Scientist: The target is a bacterial peptide-methionine (R)-S-oxide reductase: MKIYRKPSDEVLVKMLDEISYRVTQCNAEEKPFSSIHNRNYNEGIYVDIVTKEPLFSSRCKLFTNCGWPSFSATISDDAVREFTHNICGFKFVEVRSKFGNSHLGHLFNDGPKEAGGMRYCINGAALKFVAKEDLVKEGYGEYLSFFH

The starting nanobody, numbered sequentially along its chain, is: EVQLVESGGGLVEAGGSLRLSCVASGLTSSINPMAWFRQVPGQEREFVSHISRDGGYTYYADSVKGRFTISRDNAKNAMYLQMNELKPDDTAVYYCAATPVGLPGPIETSQYAFWGQGTQVTVSS

This is the structural model for those sequences.
Amino acid sequence: MKIYRKPSDEVLVKMLDEISYRVTQCNAEEKPFSSIHNRNYNEGIYVDIVTKEPLFSSRCKLFTNCGWPSFSATISDDAVREFTHNICGFKFVEVRSKFGNSHLGHLFNDGPKEAGGMRYCINGAALKFVAKEDLVKEGYGEYLSFFH
Amino acid sequence: EVQLVESGGGLVEAGGSLRLSCVASGLTSSINPMAWFRQVPGQEREFVSHISRDGGYTYYADSVKGRFTISRDNAKNAMYLQMNELKPDDTAVYYCAATPVGLPGPIETSQYAFWGQGTQVTVSS
């Protein structure tokens, strides 16, 4: 099992641009429609920008008009952690990465029924895209079987 | 507990203007974005506009872009909707909404936890 280690905060401040730091470390949300990932139709995977741990596959990408990159499922069953919050009787589910504990976004149950009914609504600022052509080179060769 | 109260609705002639207000009370530090929705009887609520907690970004439905302006005064716990160049198609009950989290997908009513009772806007031709 691969282990991903979170860099120190000092390294993260230098490594991440401002919005990626605020999203992943400070629970901020990016502006709707601001992510380059919203319209990315290329095959590949999405990894945590902090730890580079795998999170989502383009195979599960949803192309909705909701303003953030969205997915029907995670790349593996244990890729993320889910946290249920309750504020004044309103319940919602936050999604964080397993190893980096990065704030990613939220989980809703309004996704396509044929794909399981779930929608992961994710800040693109928390993600790095690794194209299919780069999977082996960047150490993600085990995910190449998702594609041809 | 968060409570939202709208005001400023009324009857106006086409081409006219109205300013809606929404005042929040209770645990207002628990809310992030606020939004306006509107509803015509027999139809689902339609997204109008959304504003972040600090007012740093706004988003508008295409049908109102350029005519409506959302703003926010956190010292008064208030949000406003300036509606200019009103059309008969803008006739609806306008609702103030808020959520404790800056949730993506601002057009989805299910993501807003708190709602006001609505204020009627009627635009005559």

Colleague: Every structure and outcome here is computed, and none has been confirmed by experiment.

Scientist: Would Tyr57Arg, in the binder's CDR2, compromise its hold on the target?

Colleague: Yes, it likely weakens it, so the parent stays. Tyr57 packs on the target's Pro32, while the arginine variant has no reliable pose. An aromatic face probably suits proline's ring better than a flexible, charged chain does.

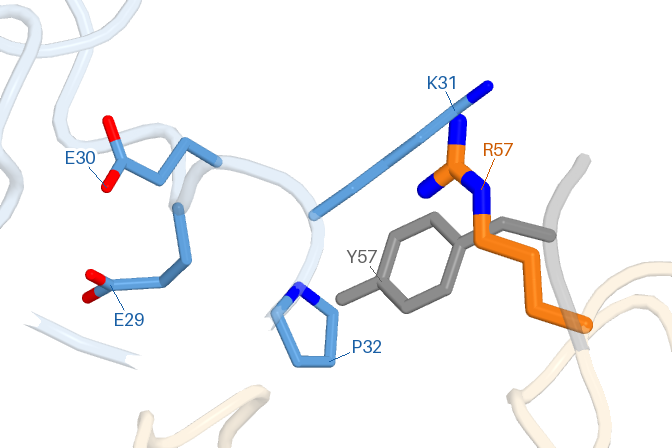
Tyr57Arg near target Lys31 and Pro32, with the old side chain gray, the new one orange and target residues blue. Dashes in these pictures mark polar contacts in a single prediction; the text goes by what most predictions agree on, which may be fewer bonds.

Scientist: Would a variant with Gly56Trp in CDR2 and Pro100Tyr in CDR3 be preferred?

Colleague: No, the parent is predicted to bind better. Gly56 has no stable contact, but Pro100 rests on the target's hydrophobic strand residues Ile87, Phe90 and Phe92. The variant cannot be placed confidently, and either bulky substitution could be responsible.

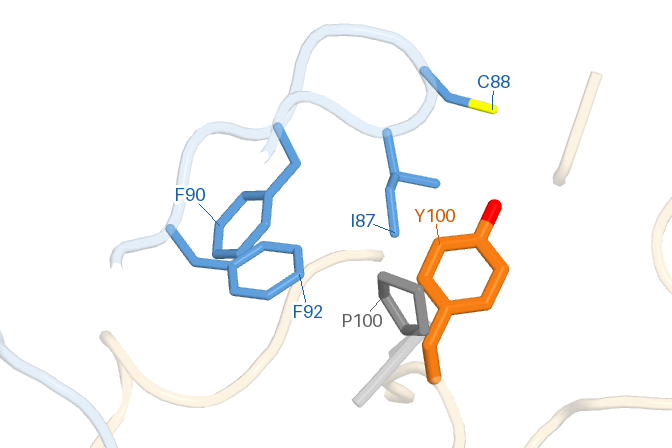
Pro100Tyr beside target Ile87, Phe90 and Phe92.

Scientist: Any binding benefit from Pro33Ala in CDR1?

Colleague: Yes, a predicted benefit, making this the parent. Neither residue steadily touches the target, so the effect looks indirect, perhaps through loop flexibility. Binder Tyr57 gains a hydrogen bond to the target's Pro32 backbone, Gly102's backbone gains one to target His106, and Leu103 meets target Phe92. Binder Val101 and Pro104 give up some packing.

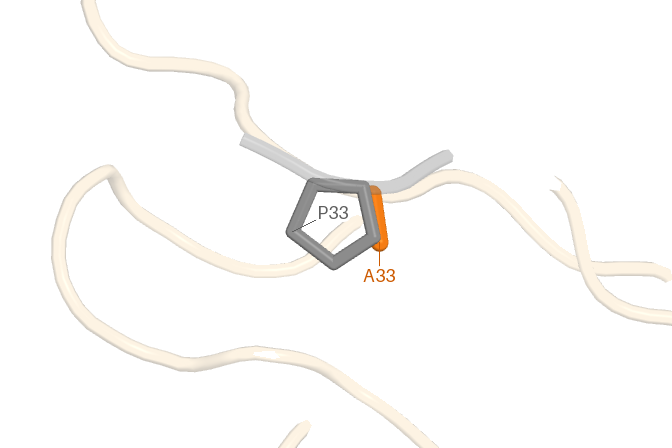
Pro33Ala, with no target residue near enough to draw.

Scientist: Would Tyr57Trp loosen the hold?

Colleague: Unlikely; it probably stays about the same, and tyrosine remains. Tryptophan keeps the packing on target Lys31 and Pro32 but loses the backbone hydrogen bond, suggesting that the aromatic surface matters more.

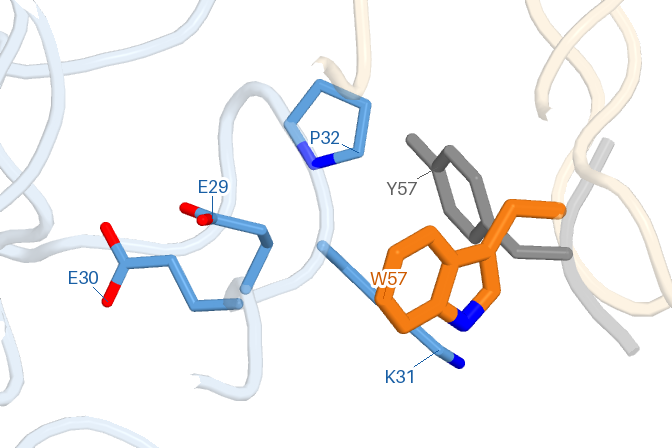
Tyr57Trp near target Lys31 and Pro32.

Scientist: Would Val101Ile, in CDR3, be preferred over the parent?

Colleague: No; neither is predicted to bind better, so valine stays. Both only graze target Ile87 and Phe92, and the extra carbon apparently finds little to fill.

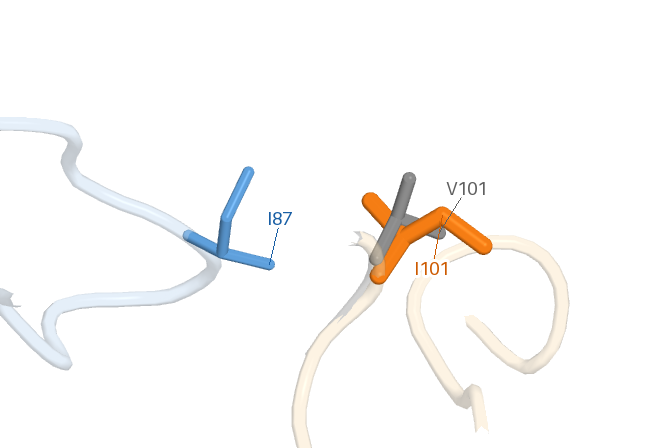
Val101Ile beside target Ile87.

Scientist: Any benefit from Gly102Phe with Ile107Val, both in CDR3?

Colleague: None; the pair is a predicted liability and is dropped. Phe102 reaches target Pro32 and Trp68, but the backbone hydrogen bond to target His106 disappears. The shorter Val107 loses isoleucine's packing on the target's Asn65 and Cys66 loop, and binder Tyr57 and Leu27 lose contacts too. The effects of the two mutations can't be separated.

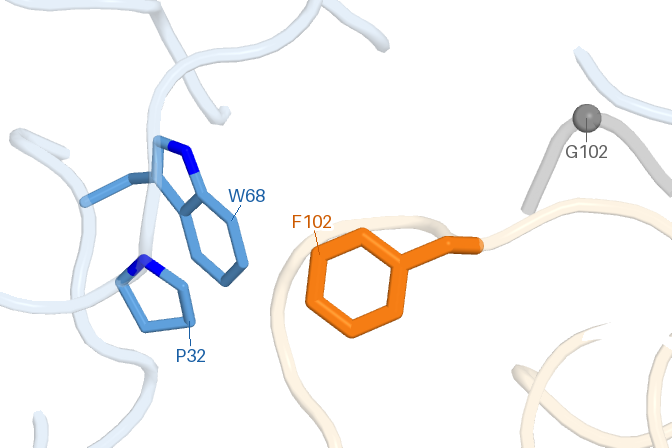
Gly102Phe near target Pro32 and Trp68, with the old binder laid onto the new pose.

Scientist: Would Glu108Pro, further along CDR3, compromise the hold?

Colleague: Yes, it likely would, so glutamate stays. Glu108 packs on target Cys66, though it lies near the similarly charged Asp110. Proline removes that charge and packs on Asp110, but the pose shifts. Binder Tyr57 and Gly102 lose their hydrogen bonds, and Tyr59 leaves target Phe33. Proline's rigid backbone may reshape the loop.

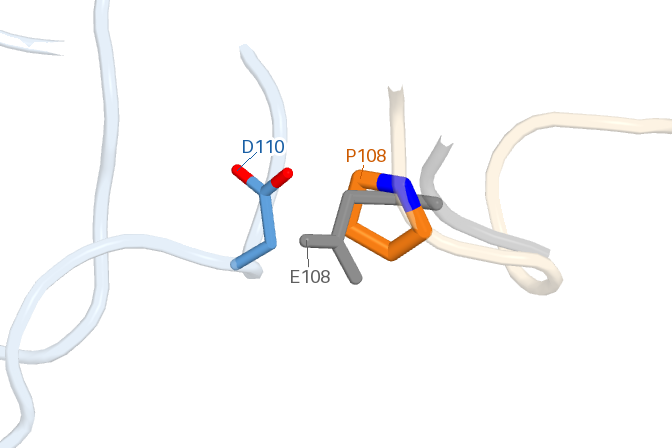
Glu108Pro beside target Asp110, with the old binder laid onto the new pose.

Scientist: Would the CDR3 variant Pro104Val engage the target better?

Colleague: No, the parent is predicted to bind far better. Pro104 lies against target Glu29 and Trp68, whereas valine merely brushes Cys66 and Trp68. Binder Leu103 moves from target Phe92 and His106 to Trp68, and Gly102 loses its hydrogen bond. This proline probably holds its neighbours in position.

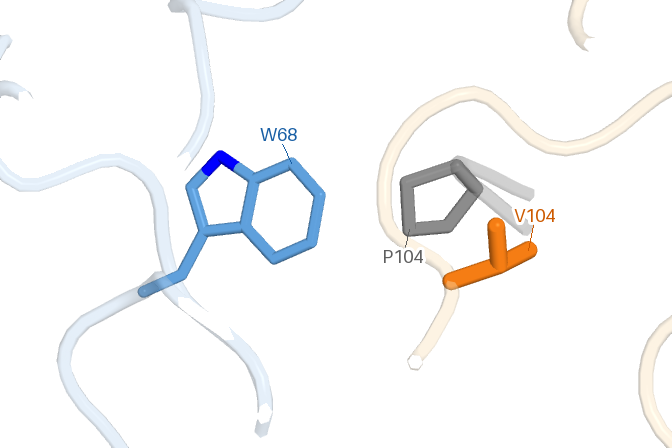
Pro104Val beside target Trp68, with the old binder laid onto the new pose.

Scientist: Any benefit from Ile107Thr?

Colleague: None. It's a large predicted liability, so isoleucine stays. Ile107 packs on target Asn65 and Cys66, and threonine leaves no dependable pose. A shorter, more polar side chain may fail to cover that loop.

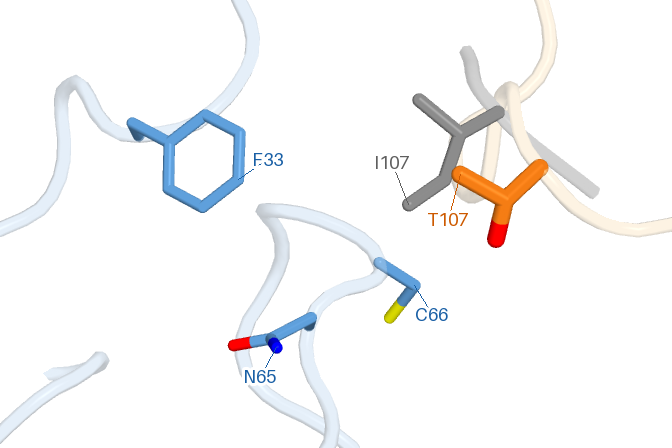
Ile107Thr near target Phe33, Asn65 and Cys66.

Scientist: Would Ala113Leu, late in CDR3, weaken the hold?

Colleague: Yes, probably severely, and it isn't kept. Ala113 sits against target Phe90, while the leucine variant has no convincing placement. There may be room for little more than a methyl group.

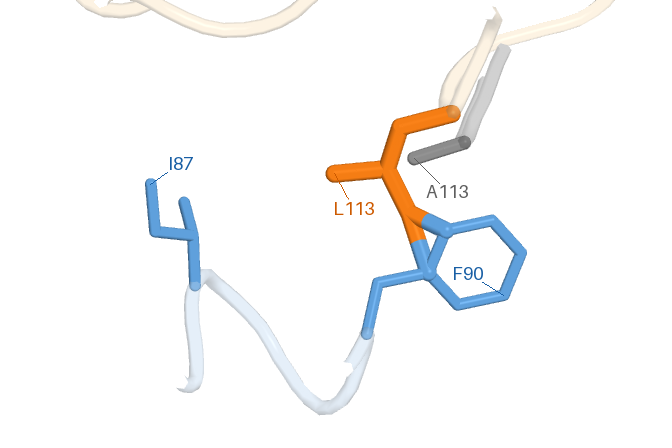
Ala113Leu near target Ile87 and Phe90.

Scientist: Would Pro106Ala with Gln111Lys, both in CDR3, be preferred?

Colleague: Yes, the variant is predicted to bind better and becomes the parent. Ala106 still packs on target Trp68, and Lys111 on target Phe108, although lysine brings positive charge near target Arg119. Binder Glu108 gains a salt bridge with Arg119, which may outweigh the hydrogen bonds lost by binder Tyr57 and Ser110. Neither mutation alone can take the credit.

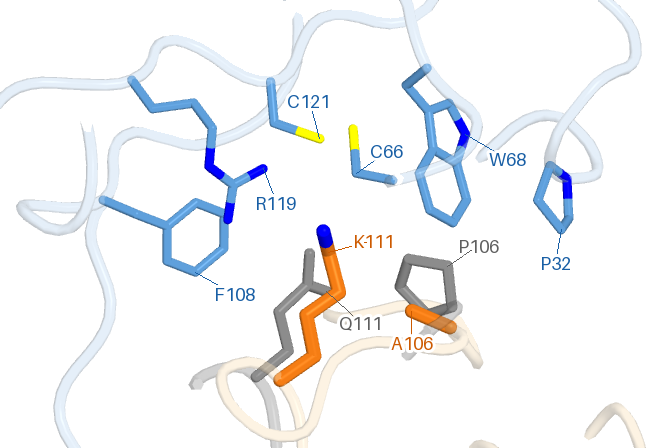
Gln111Lys and Pro106Ala near target Trp68, Phe108 and Arg119.

Scientist: Any benefit from Leu103Tyr with Ser110Trp, also in CDR3?

Colleague: None; together they are a major predicted liability and are discarded. Leu103 fits against target Phe92 and His106, while Ser110 only skims Phe90, Phe108, Asp110 and Arg119. The variant has no trustworthy pose. Either large ring might crowd the interface.

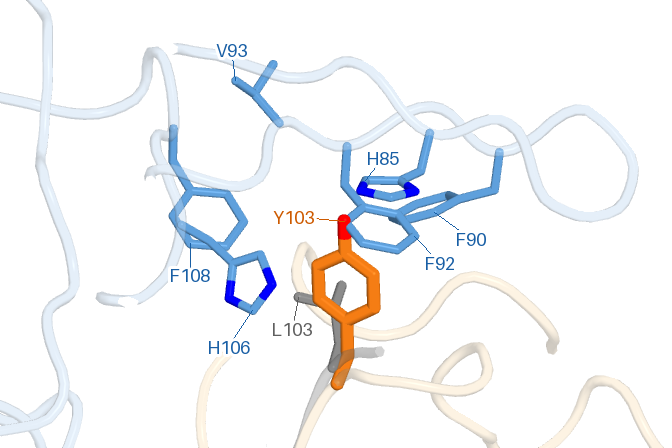
Leu103Tyr near target Phe92, His106 and Phe108, with the variant laid onto the earlier design's pose.

Scientist: Would Ser110Ile compromise the hold?

Colleague: Unlikely; it would probably tighten greatly, and this becomes the parent. Isoleucine turns serine's glancing contact into packing on target Phe108 and Asp110. Binder Glu108 also packs on target Cys66 again, and Lys111 is no longer close to target Arg119. A branched hydrocarbon seems to fill space beside the phenyl ring that serine leaves open.

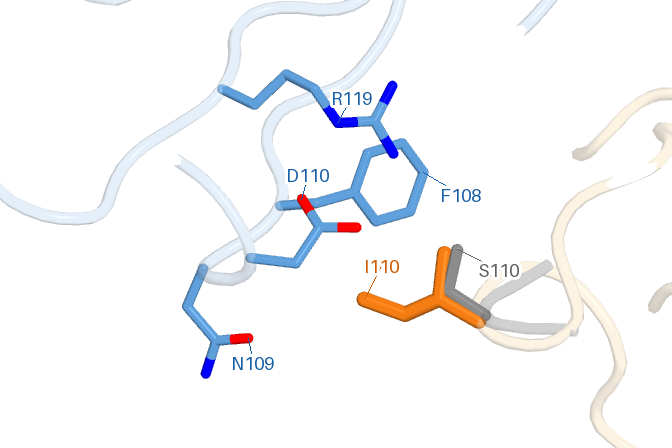
Ser110Ile near target Phe108, Asp110 and Arg119.

Scientist: Would Leu27Val, in CDR1, be preferred?

Colleague: No; predicted binding is about equal, and leucine stays. Leu27 packs on target Cys88, which the shorter valine hardly reaches, so that contact seems to contribute little.

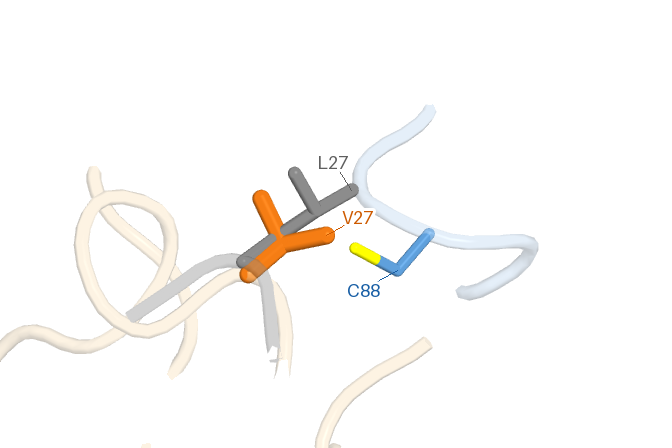
Leu27Val beside target Cys88.

Scientist: Any benefit from Glu108Trp?

Colleague: None. It's a severe predicted liability, so the parent stands. Glu108 packs on target Cys66 and pairs with Arg119, while tryptophan yields no reliable pose. It cannot form that salt bridge and may be too bulky. Like proline, it removes the negative charge near target Asp110 without helping overall.

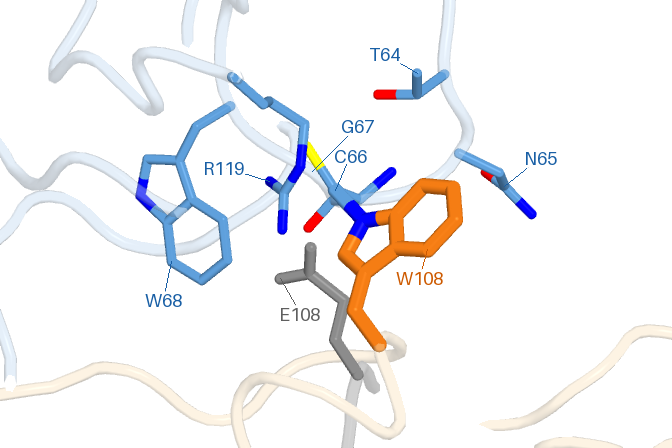
Glu108Trp near target Cys66, Trp68 and Arg119.

Scientist: Would Ile110His loosen the hold?

Colleague: Yes, likely by a wide margin, so isoleucine remains. Histidine packs on target Asp110 and hydrogen bonds to it, but leaves Phe108. Binder Leu27, Ala106 and Ile107 lose packing, and Lys111 again approaches target Arg119. The polar bond apparently cannot replace the hydrophobic fit.

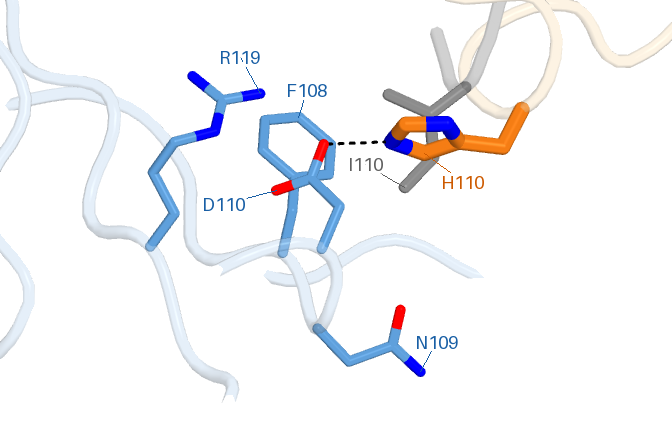
Ile110His near target Phe108, Asp110 and Arg119.

Scientist: Would Ile110Pro be preferred over the parent?

Colleague: No, the parent is predicted to bind better and stays. Proline keeps the packing on target Phe108 but loses Asp110. Binder Ile107 picks up target Phe33, while Glu108 leaves target Cys66. Retaining the Phe108 contact may explain why proline costs less than histidine.

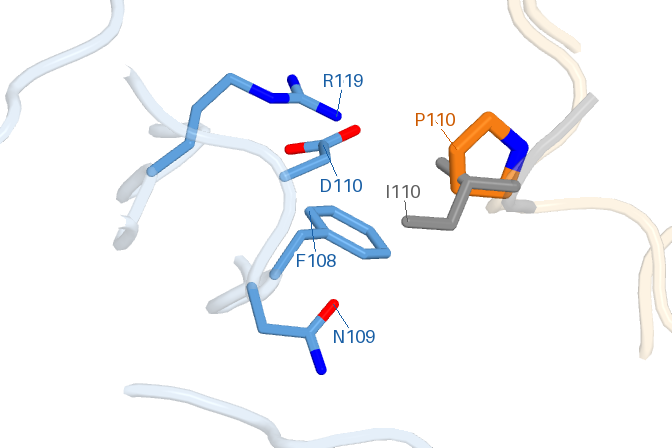
Ile110Pro near target Phe108 and Asp110.

Scientist: Which design comes out best overall?

Colleague: The one carrying Pro33Ala, Pro106Ala, Gln111Lys and Ser110Ile. It has a confidently modelled interface and is predicted to bind far better than the start: EVQLVESGGGLVEAGGSLRLSCVASGLTSSINAMAWFRQVPGQEREFVSHISRDGGYTYYADSVKGRFTISRDNAKNAMYLQMNELKPDDTAVYYCAATPVGLPGAIETIKYAFWGQGTQVTVSS

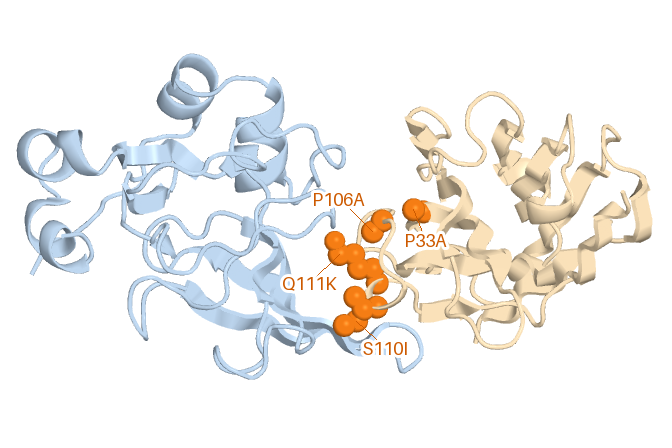
The final complex, with the target pale blue, the binder pale orange and the side chains that differ from the start as orange spheres.

Scientist: What does this target want from a binder?

Colleague: The predictions favor a CDR3 that lays closely fitting, mostly nonpolar side chains across the target's aromatic residues. On the binder, that means Pro100 against Ile87, Phe90 and Phe92, Leu103 against Phe92 and His106, Pro104 against Trp68, and a small Ala113 against Phe90. The clearest gain comes from isoleucine at 110, spanning target Phe108 and Asp110.

They also favor Ile107 against target Cys66, Glu108 paired with target Arg119, and Gly102's backbone bonded to target His106. Outside CDR3, they prefer alanine to proline at binder position 33, and an aromatic at 57 over target Pro32. Binder positions 27 and 101 tolerate the conservative swaps tried.

They disfavor extra bulk at binder positions 108 and 113, polar replacements for the isoleucines at 107 and 110, and changes that may reshape CDR3, such as losing proline at 104 or adding it at 108.